The starting design was a 115-residue nanobody modelled against a DUF6881 domain-containing protein from Gammaproteobacteria. All structures and binding effects described here were computed, and none was measured in an experiment.

Target sequence: MATYIYSKWHGSPQGSPVEFYSELDNERYEIRKVEVFRDGSYGYADKSNATKSTKLGVVPVPSIEEIAGDPEFDARVITQKQFDEKWQEATSK

Starting nanobody: QLQLVESGGGLVQAGGSMRLSCAASRNIGLYLMGWHRQAPGKQRELVAKINSGDTSYADSVKGRFTISRDNTKNTVYLQMNSLKVEDTAVYYCAADNSLTGQIYWGQGTQVTVSS

A model of the two together, with the target as the first chain:
Amino acid sequence: MATYIYSKWHGSPQGSPVEFYSELDNERYEIRKVEVFRDGSYGYADKSNATKSTKLGVVPVPSIEEIAGDPEFDARVITQKQFDEKWQEATSK
Amino acid sequence: QLQLVESGGGLVQAGGSMRLSCAASRNIGLYLMGWHRQAPGKQRELVAKINSGDTSYADSVKGRFTISRDNTKNTVYLQMNSLKVEDTAVYYCAADNSLTGQIYWGQGTQVTVSS
């Protein structure tokens, strides 16, 4: 079963994403990813397709608790439906 | 931005031990932390990595080096035992943020192993 998470980067520098939507496999490797930029544009990636600046990570994503332990980040579990809605928004633009 | 400062390097006799420290400027729980080294005339190479659940080591150091972390001190350690002259290098601490893809590097600490 995949896990779906949302992360927000409060300290994001200009040109970097401010929000992340991630679909993770059982070992917490990224399967799909949506990045939201400050201007509202999207990046996305899966195994076959990606926008220019976005790509799947090659290491496991840490737990929600580990991510939120950094004061620059918030993180929470989300539903598959919540992820799929964002994925459709990112890939249809 | 995350800053990393290595310490603990120096001169050590072959067969000896040394412990390197890497102090981070803030919480390191979300990062994949690692030690790399660069010997004169060689490319920088990964030595050891640690996240919350796993460690891994280059074959050349397995059984001799141990990476560990203390999240309450935002510090990563490399315990180096049974040192060899071939271990002589500048050792760098690295932090890889898997969410952002950013990698942060320290300035390095010299380790010199004499025969």

Residues are numbered sequentially along each chain, not by an antibody scheme.

All three binding loops met the target. In CDR1, Arg26 formed salt bridges with target Asp70 and Glu72, Asn27 rested on target Gly69, Leu30 lay against target Ile67, Asp70 and Phe73, and Leu32 touched target Val59. In CDR2, Ser52 hydrogen-bonded to target Glu66. In CDR3, Leu99, Thr100 and Gln102 together covered a hydrophobic patch formed by target Trp9, Phe20, Ile67 and Phe73.

## Round 1: Gly29Lys, Tyr31Arg, Ser98Leu

Gly29Lys, Tyr31Arg and Ser98Leu replaced lightly engaged binder residues. Gly29 had grazed target Pro62 and Glu66, Tyr31 target Asp70, and Ser98 target Glu30, Lys33 and Val59 through Pro62.

Predicted binding with these changes worsened, and the starting design remained the baseline. The variant could not be placed reliably, and no single change could be blamed.

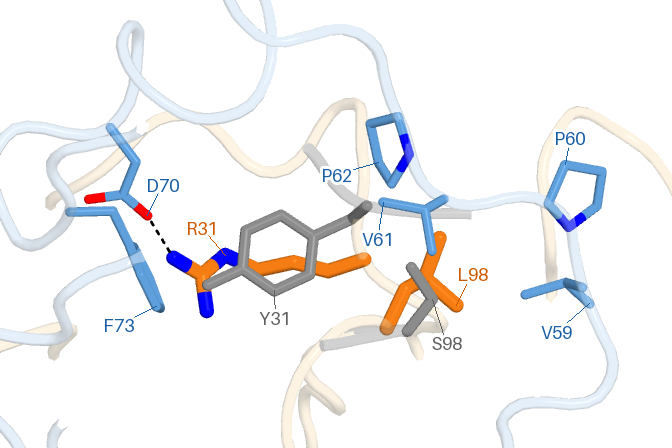
Ser98Leu and Tyr31Arg, with old side chains in gray, new ones in orange, and target Val59 through Pro62, Asp70 and Phe73 in blue. Each close-up shows one of several predicted models, with close polar atoms joined by dashes; the text goes by what most predictions agree on, which may be fewer bonds.

## Round 2: Thr100Asn

Thr100Asn altered the CDR3 residue lying against target Trp9, Phe20 and Phe73. On this prediction, it would make binding weaker, so it was dropped. The new pose was uncertain, but a polar amide probably suited three aromatic rings less well than threonine's methyl group.

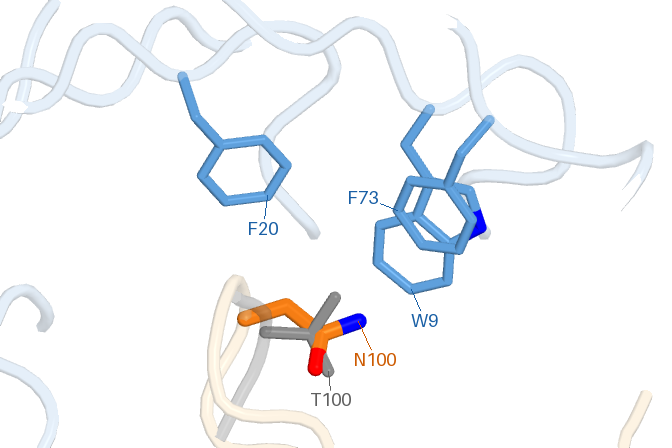
Thr100Asn beside target Trp9, Phe20 and Phe73.

## Round 3: Gly29Ile, Ser52Asp, Asn97Leu

This round combined Gly29Ile, near target Pro62 and Glu66, with Ser52Asp, at the hydrogen bond to Glu66, and Asn97Leu, at a faint contact with target Phe73.

Once these were in the sequence, predicted affinity was lower, and the baseline stood. No dependable pose emerged. Aspartate may have repelled target Glu66, but it was not tested alone.

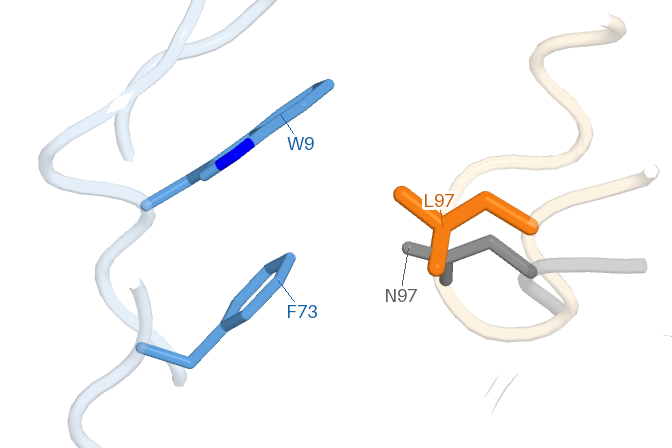
Asn97Leu with target Trp9 and Phe73.

## Round 4: Ser52Lys

Ser52Lys put a positive charge where serine had hydrogen-bonded to target Glu66. When it was introduced, modelled binding stayed about level, and serine was retained. Lysine can pair with glutamate, but the structure was too uncertain to show whether it did.

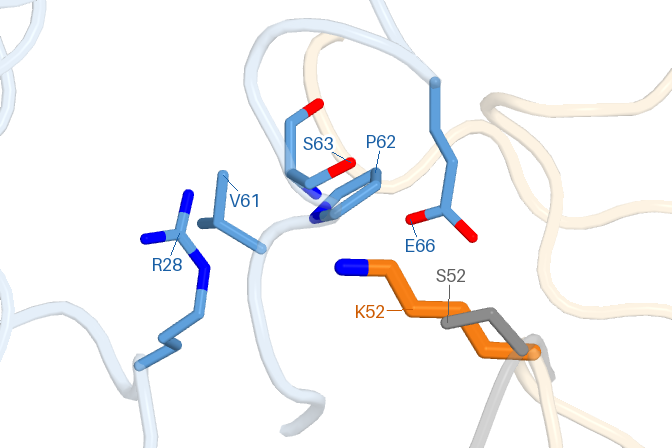
Ser52Lys laid onto the baseline pose, near target Pro62, Ser63 and Glu66.

## Round 5: Leu99Ile

Leu99Ile moved a side-chain branch in CDR3, where leucine had contacted target Ile67 and Phe73 and made a backbone hydrogen bond to target Lys33. The computed verdict was roughly neutral for binding, leaving the baseline unchanged.

Isoleucine kept the hydrogen bond and the contact with target Ile67 but traded Phe73 for Phe20, while binder Ser52 lost its bond to target Glu66. Gains and losses may have cancelled.

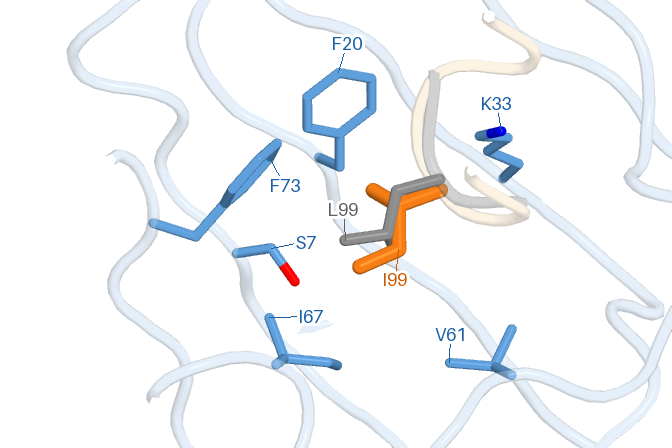
Leu99Ile among target Phe20, Lys33, Ile67 and Phe73.

## Round 6: Asn51Trp

Asn51Trp enlarged a CDR2 residue that had only brushed target Pro60. Predicted binding with this change improved, and the variant became the baseline.

Tryptophan lay against target Val59 and Pro62, and binder Leu30 also reached Pro62. Valine and proline offer nonpolar surfaces to a broad aromatic ring, and covering them probably outweighed the loss of binder Ser52's hydrogen bond to target Glu66.

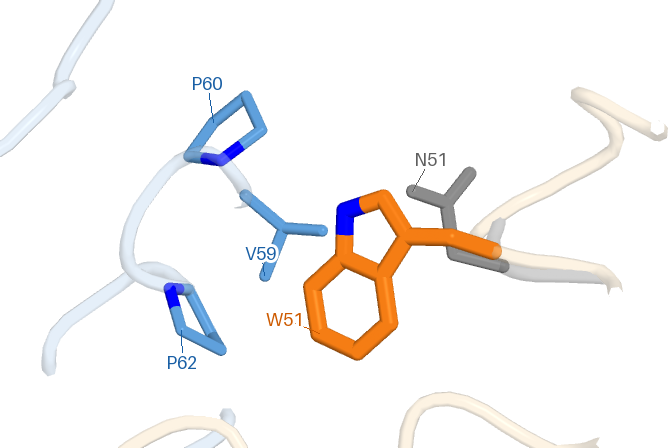
Asn51Trp by target Val59, Pro60 and Pro62, with the old binder laid onto the new pose.

## Round 7: Leu30Ile, Tyr31Asn, Thr100Pro

Leu30Ile, Tyr31Asn and Thr100Pro came together. Leu30 had contacted target Pro62, Ile67, Asp70 and Phe73, Tyr31 had skimmed Asp70, and Thr100 had met target Trp9, Phe20 and Phe73.

On this prediction, the trio would make binding far weaker, and it was discarded. With no trustworthy pose, the cause stayed open, though proline could have distorted CDR3 by restricting its backbone.

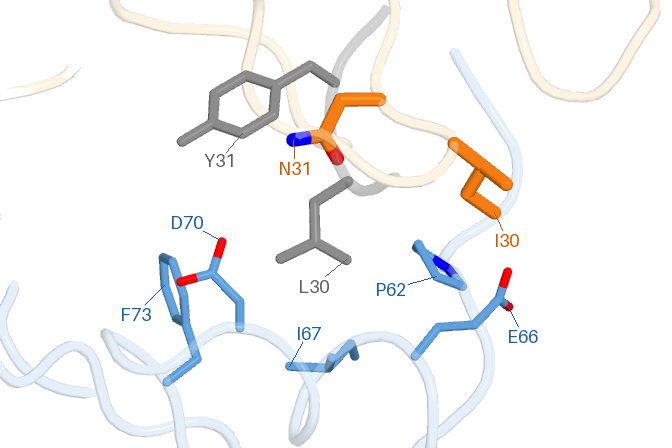
Leu30Ile and Tyr31Asn laid onto the baseline pose, near target Pro62, Ile67, Asp70 and Phe73.

## Round 8: Leu99Ile

Leu99Ile returned, now in a binder carrying Trp51. Leucine still touched target Ile67 and Phe73, with a backbone hydrogen bond to target Lys33. Once isoleucine was in the sequence, predicted affinity was higher, and the change joined the baseline.

Isoleucine reached target Phe20 while keeping both Ile67 and Phe73, though the hydrogen bond was no longer seen. Binder Trp51 may have seated the loops so that this fuller coverage was possible. A change that is neutral in one background can help in another.

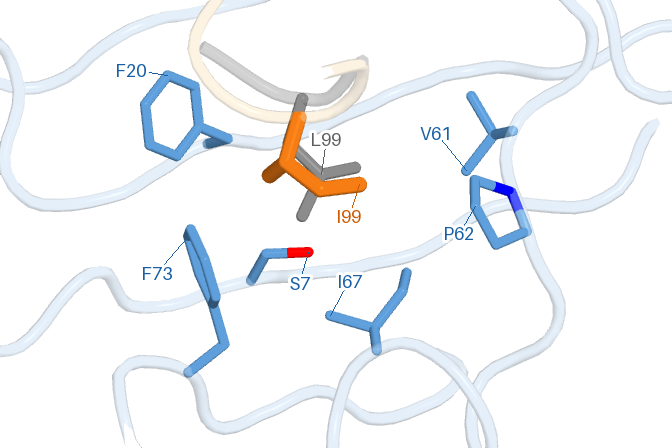
Leu99Ile among target Phe20, Pro62, Ile67 and Phe73.

## Round 9: Trp51Ile

Trp51Ile put a smaller hydrophobic residue in place of the ring covering target Val59 and Pro62. When it was introduced, modelled binding became much looser, so tryptophan stayed.

Isoleucine merely grazed target Pro60, and binder Leu30 and Ile99 both lost contacts. Hydrogen bonds gained by binder Ser52 and Ser98 did not compensate. The position apparently needed tryptophan's reach as well as its nonpolar character.

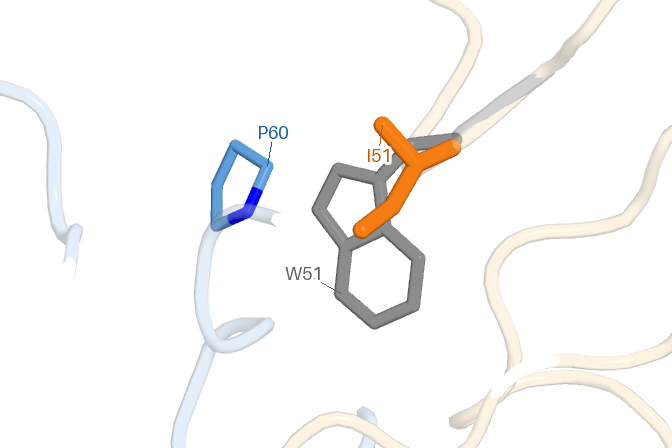
Trp51Ile near target Pro60, with the old binder laid onto the new pose.

## Round 10: Ser56Asp, Asp96Leu, Gly101Glu

Ser56Asp in CDR2 accompanied Asp96Leu and Gly101Glu in CDR3. None of the old residues had touched the target consistently. The computed verdict was stabilizing for binding, and all three entered the baseline.

Glu101 formed a salt bridge with target Lys33 and leaned on Lys55, although it also approached the like charge of target Glu30. Leu96 brushed target Val58, Asp56 made no lasting contact, and binder Ser98 settled against target Pro62. This round alone could not divide the credit.

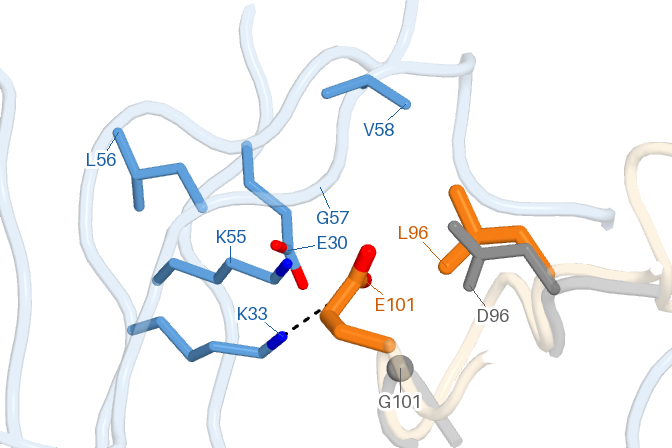
Gly101Glu and Asp96Leu with target Glu30, Lys33, Lys55 and Val58.

## Round 11: Leu96Gly

Leu96Gly removed the side chain that lightly touched target Val58. Predicted binding with glycine worsened sharply, and leucine was kept.

Glycine had no stable contact. Binder Leu30 and Ser98 both left target Pro62, although binder Tyr31 and Trp51 gained hydrogen bonds. Leucine's faint contact hardly explained so large a loss, so it may have supported a loop shape that flexible glycine could not.

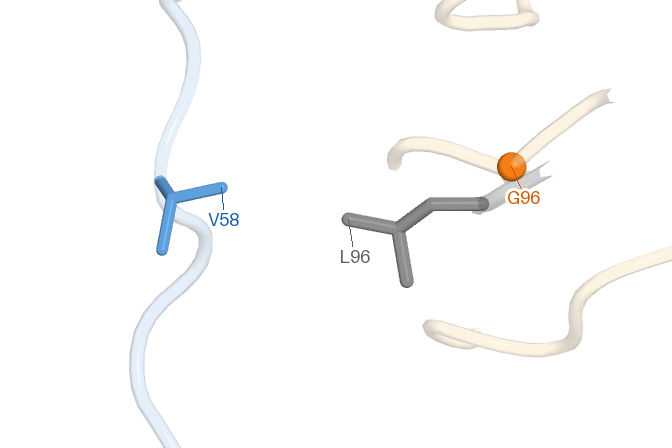
Leu96Gly beside target Val58.

## Round 12: Ser98Lys

Ser98Lys lengthened a small CDR3 residue resting on target Pro62. On this prediction, it would make binding much weaker, and it was not adopted.

Lysine contacted target Val59 and Pro62, and binder Ile99 also reached Pro62, but binder Trp51 lost its hold there. A long, charged side chain probably competed with tryptophan for this nonpolar surface.

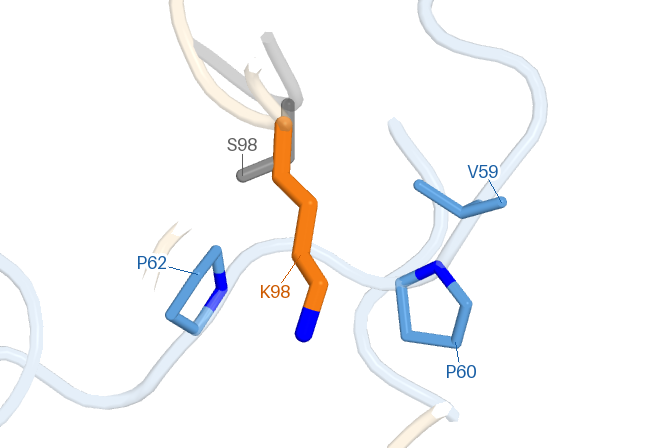
Ser98Lys with target Val59, Pro60 and Pro62.

## Round 13: Glu101Gln

Glu101Gln neutralized the residue that paired with target Lys33, touched Lys55 and sat near Glu30. Once it was in the sequence, predicted affinity was essentially unchanged, and the baseline kept glutamate.

Glutamine lay against target Lys55 and Gly57, while binder Ser98 slipped off target Pro62. Losing the salt bridge may have been offset by relief from the repulsion of target Glu30.

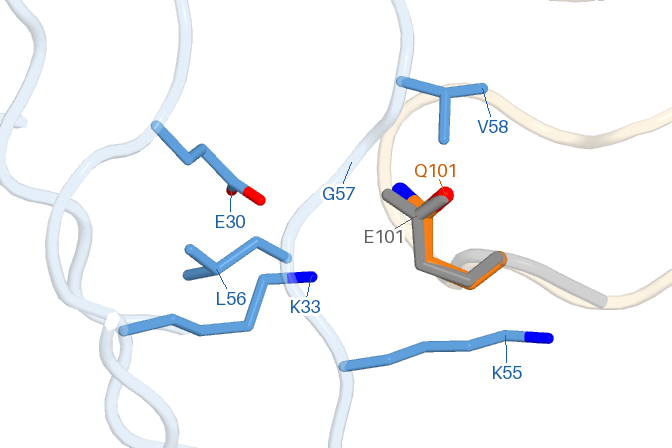
Glu101Gln among target Glu30, Lys33, Lys55 and Gly57.

## Round 14: Leu32Tyr

Leu32Tyr placed an aromatic ring at the CDR1 contact with target Val59. Introducing it gave far looser modelled binding, so leucine remained.

Tyrosine touched both Val59 and Pro60 of the target. Despite other gains, however, binder Trp51 lost target Val59, Leu30 lost target Pro62, and Thr100 lost target Phe20. The added bulk seemingly displaced more valuable contacts than it created.

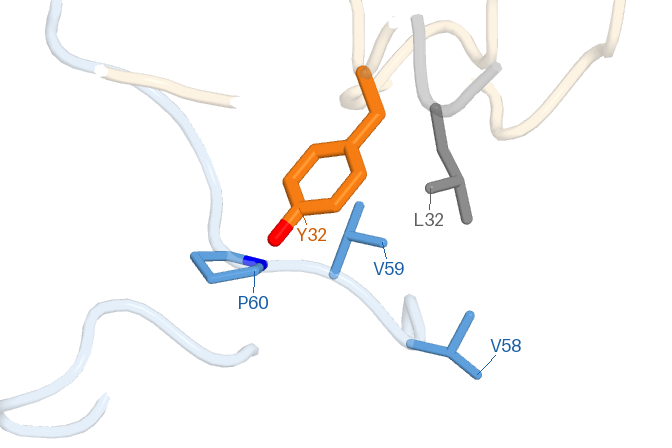
Leu32Tyr beside target Val58, Val59 and Pro60.

## Round 15: Leu32Trp, Trp51Val, Asn97Tyr

Leu32Trp, Trp51Val and Asn97Tyr spanned all three loops. Leu32 had met target Val59, Trp51 had covered target Val59, Pro60 and Pro62, and Asn97 had grazed target Phe73.

The computed verdict was strongly destabilizing for binding, and the baseline stood. The pose was unresolved, but the result echoed the earlier costs of enlarging binder position 32 and shrinking position 51.

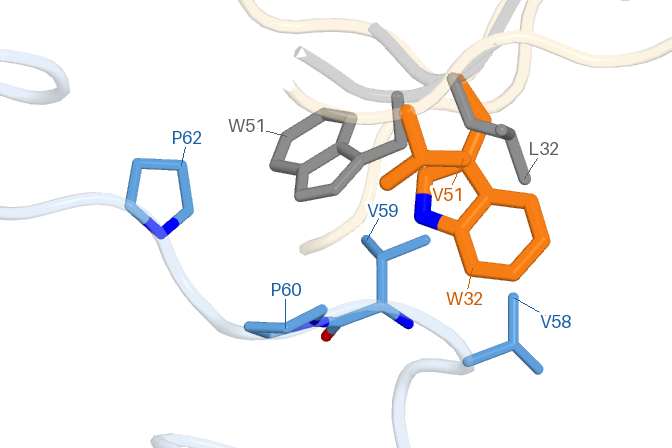
Trp51Val and Leu32Trp laid onto the baseline pose, near target Val59, Pro60 and Pro62.

## Round 16: Ile99Asp

Ile99Asp put a carboxylate where isoleucine had contacted target Phe20, Ile67 and Phe73. Predicted binding with aspartate worsened greatly, and it was rejected. No reliable structure resulted, but moving a charge out of water and into a hydrophobic patch was a likely penalty.

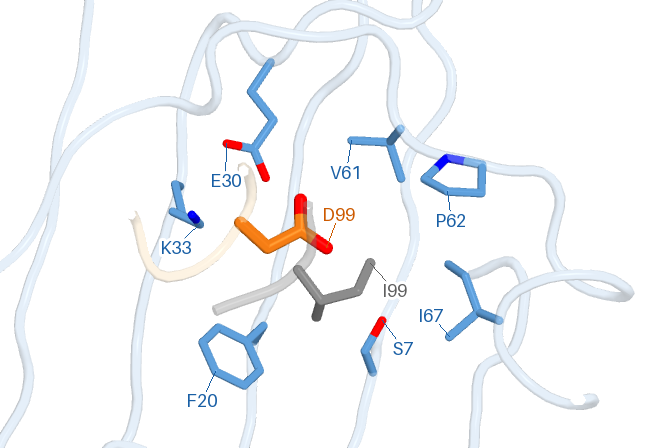
Ile99Asp laid onto the baseline pose, among target Phe20, Glu30, Lys33 and Ile67.

## Round 17: Trp51Ile, Ile99Trp, Gln102Thr

Trp51Ile altered the contact with target Val59, Pro60 and Pro62, Ile99Trp the one with target Phe20, Ile67 and Phe73, and Gln102Thr a marginal one with target Trp9 and Ser16.

On this prediction, the set would make binding far weaker, and none was kept. The new contacts could not be established. Trp51Ile had been costly alone, so the other two could not be judged.

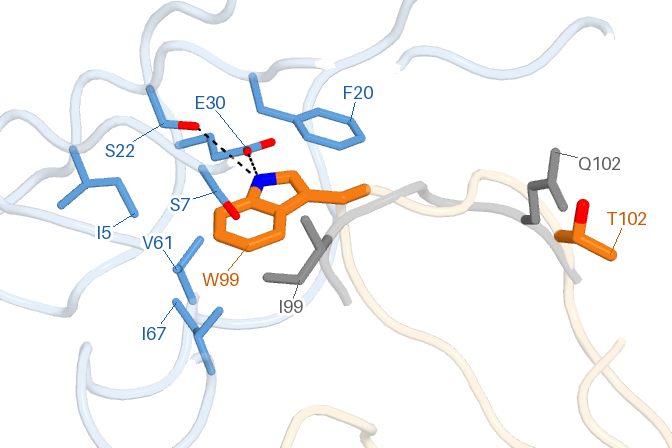
Ile99Trp and Gln102Thr with target Ser7, Phe20, Val61 and Ile67.

## Round 18: Trp51Met, Leu96Val, Thr100Phe

Trp51Met replaced the ring over target Val59, Pro60 and Pro62, Leu96Val shortened the residue near target Val58, and Thr100Phe enlarged the one against target Trp9, Phe20 and Phe73.

Once these were in the sequence, predicted affinity was much lower, and the baseline was retained. The variant's placement was uncertain. Losing tryptophan or crowding the aromatic patch could each have contributed.

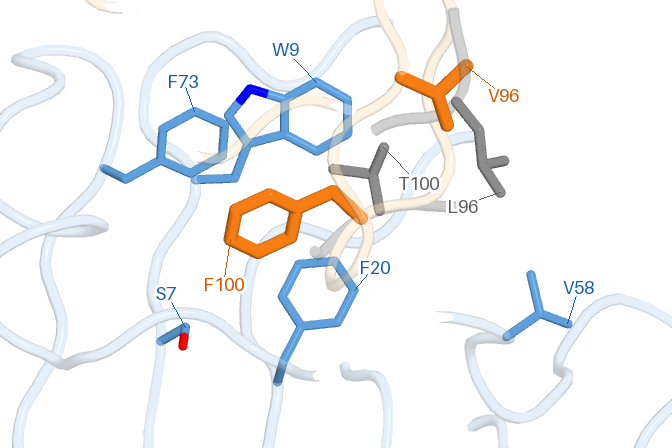
Thr100Phe and Leu96Val with target Trp9, Phe20, Val58 and Phe73.

## The resulting design

The best design was the baseline set in round 10, carrying Asn51Trp, Ser56Asp, Asp96Leu, Leu99Ile and Gly101Glu. Its predicted binding was far better than that of the starting design, and its interface was modelled with moderate confidence.

Final nanobody: QLQLVESGGGLVQAGGSMRLSCAASRNIGLYLMGWHRQAPGKQRELVAKIWSGDTDYADSVKGRFTISRDNTKNTVYLQMNSLKVEDTAVYYCAALNSITEQIYWGQGTQVTVSS

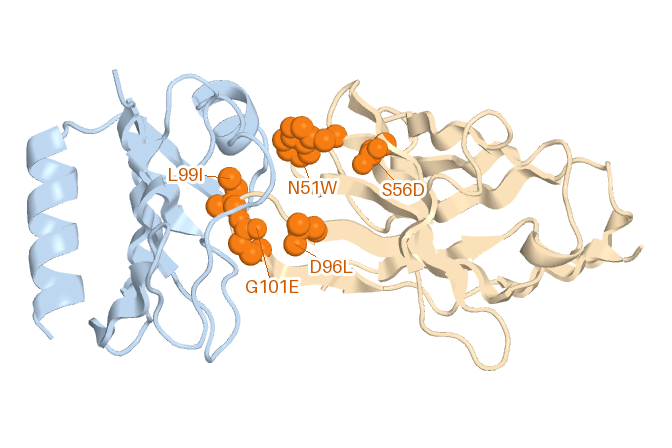
The whole final complex, with the target in pale blue, the binder in pale orange and side chains that differ from the start as orange spheres.

The predictions favored a binder that covered two nonpolar areas of this target. On the target loop from Val59 to Pro62, they preferred a broad tryptophan at binder position 51, with leucine at 32 and a small serine at 98 apparently leaving it room. On target Trp9, Phe20, Ile67 and Phe73, they preferred compact, branched side chains: threonine at 100 and, once Trp51 was present, isoleucine at 99. Binder Leu30 bridged the two areas, and leucine was strongly favored over glycine at 96 despite little direct contact.

Charged contacts flanked this core. Binder Arg26 paired with target Asp70 and Glu72, though it was never varied, and glutamate and glutamine served about equally at binder position 101. The binder changes that the predictions argued against were shrinking position 51, placing tyrosine at 32 or lysine at 98, putting glycine at 96, and turning a charge at 99 or a polar amide at 100 toward the target's aromatic patch.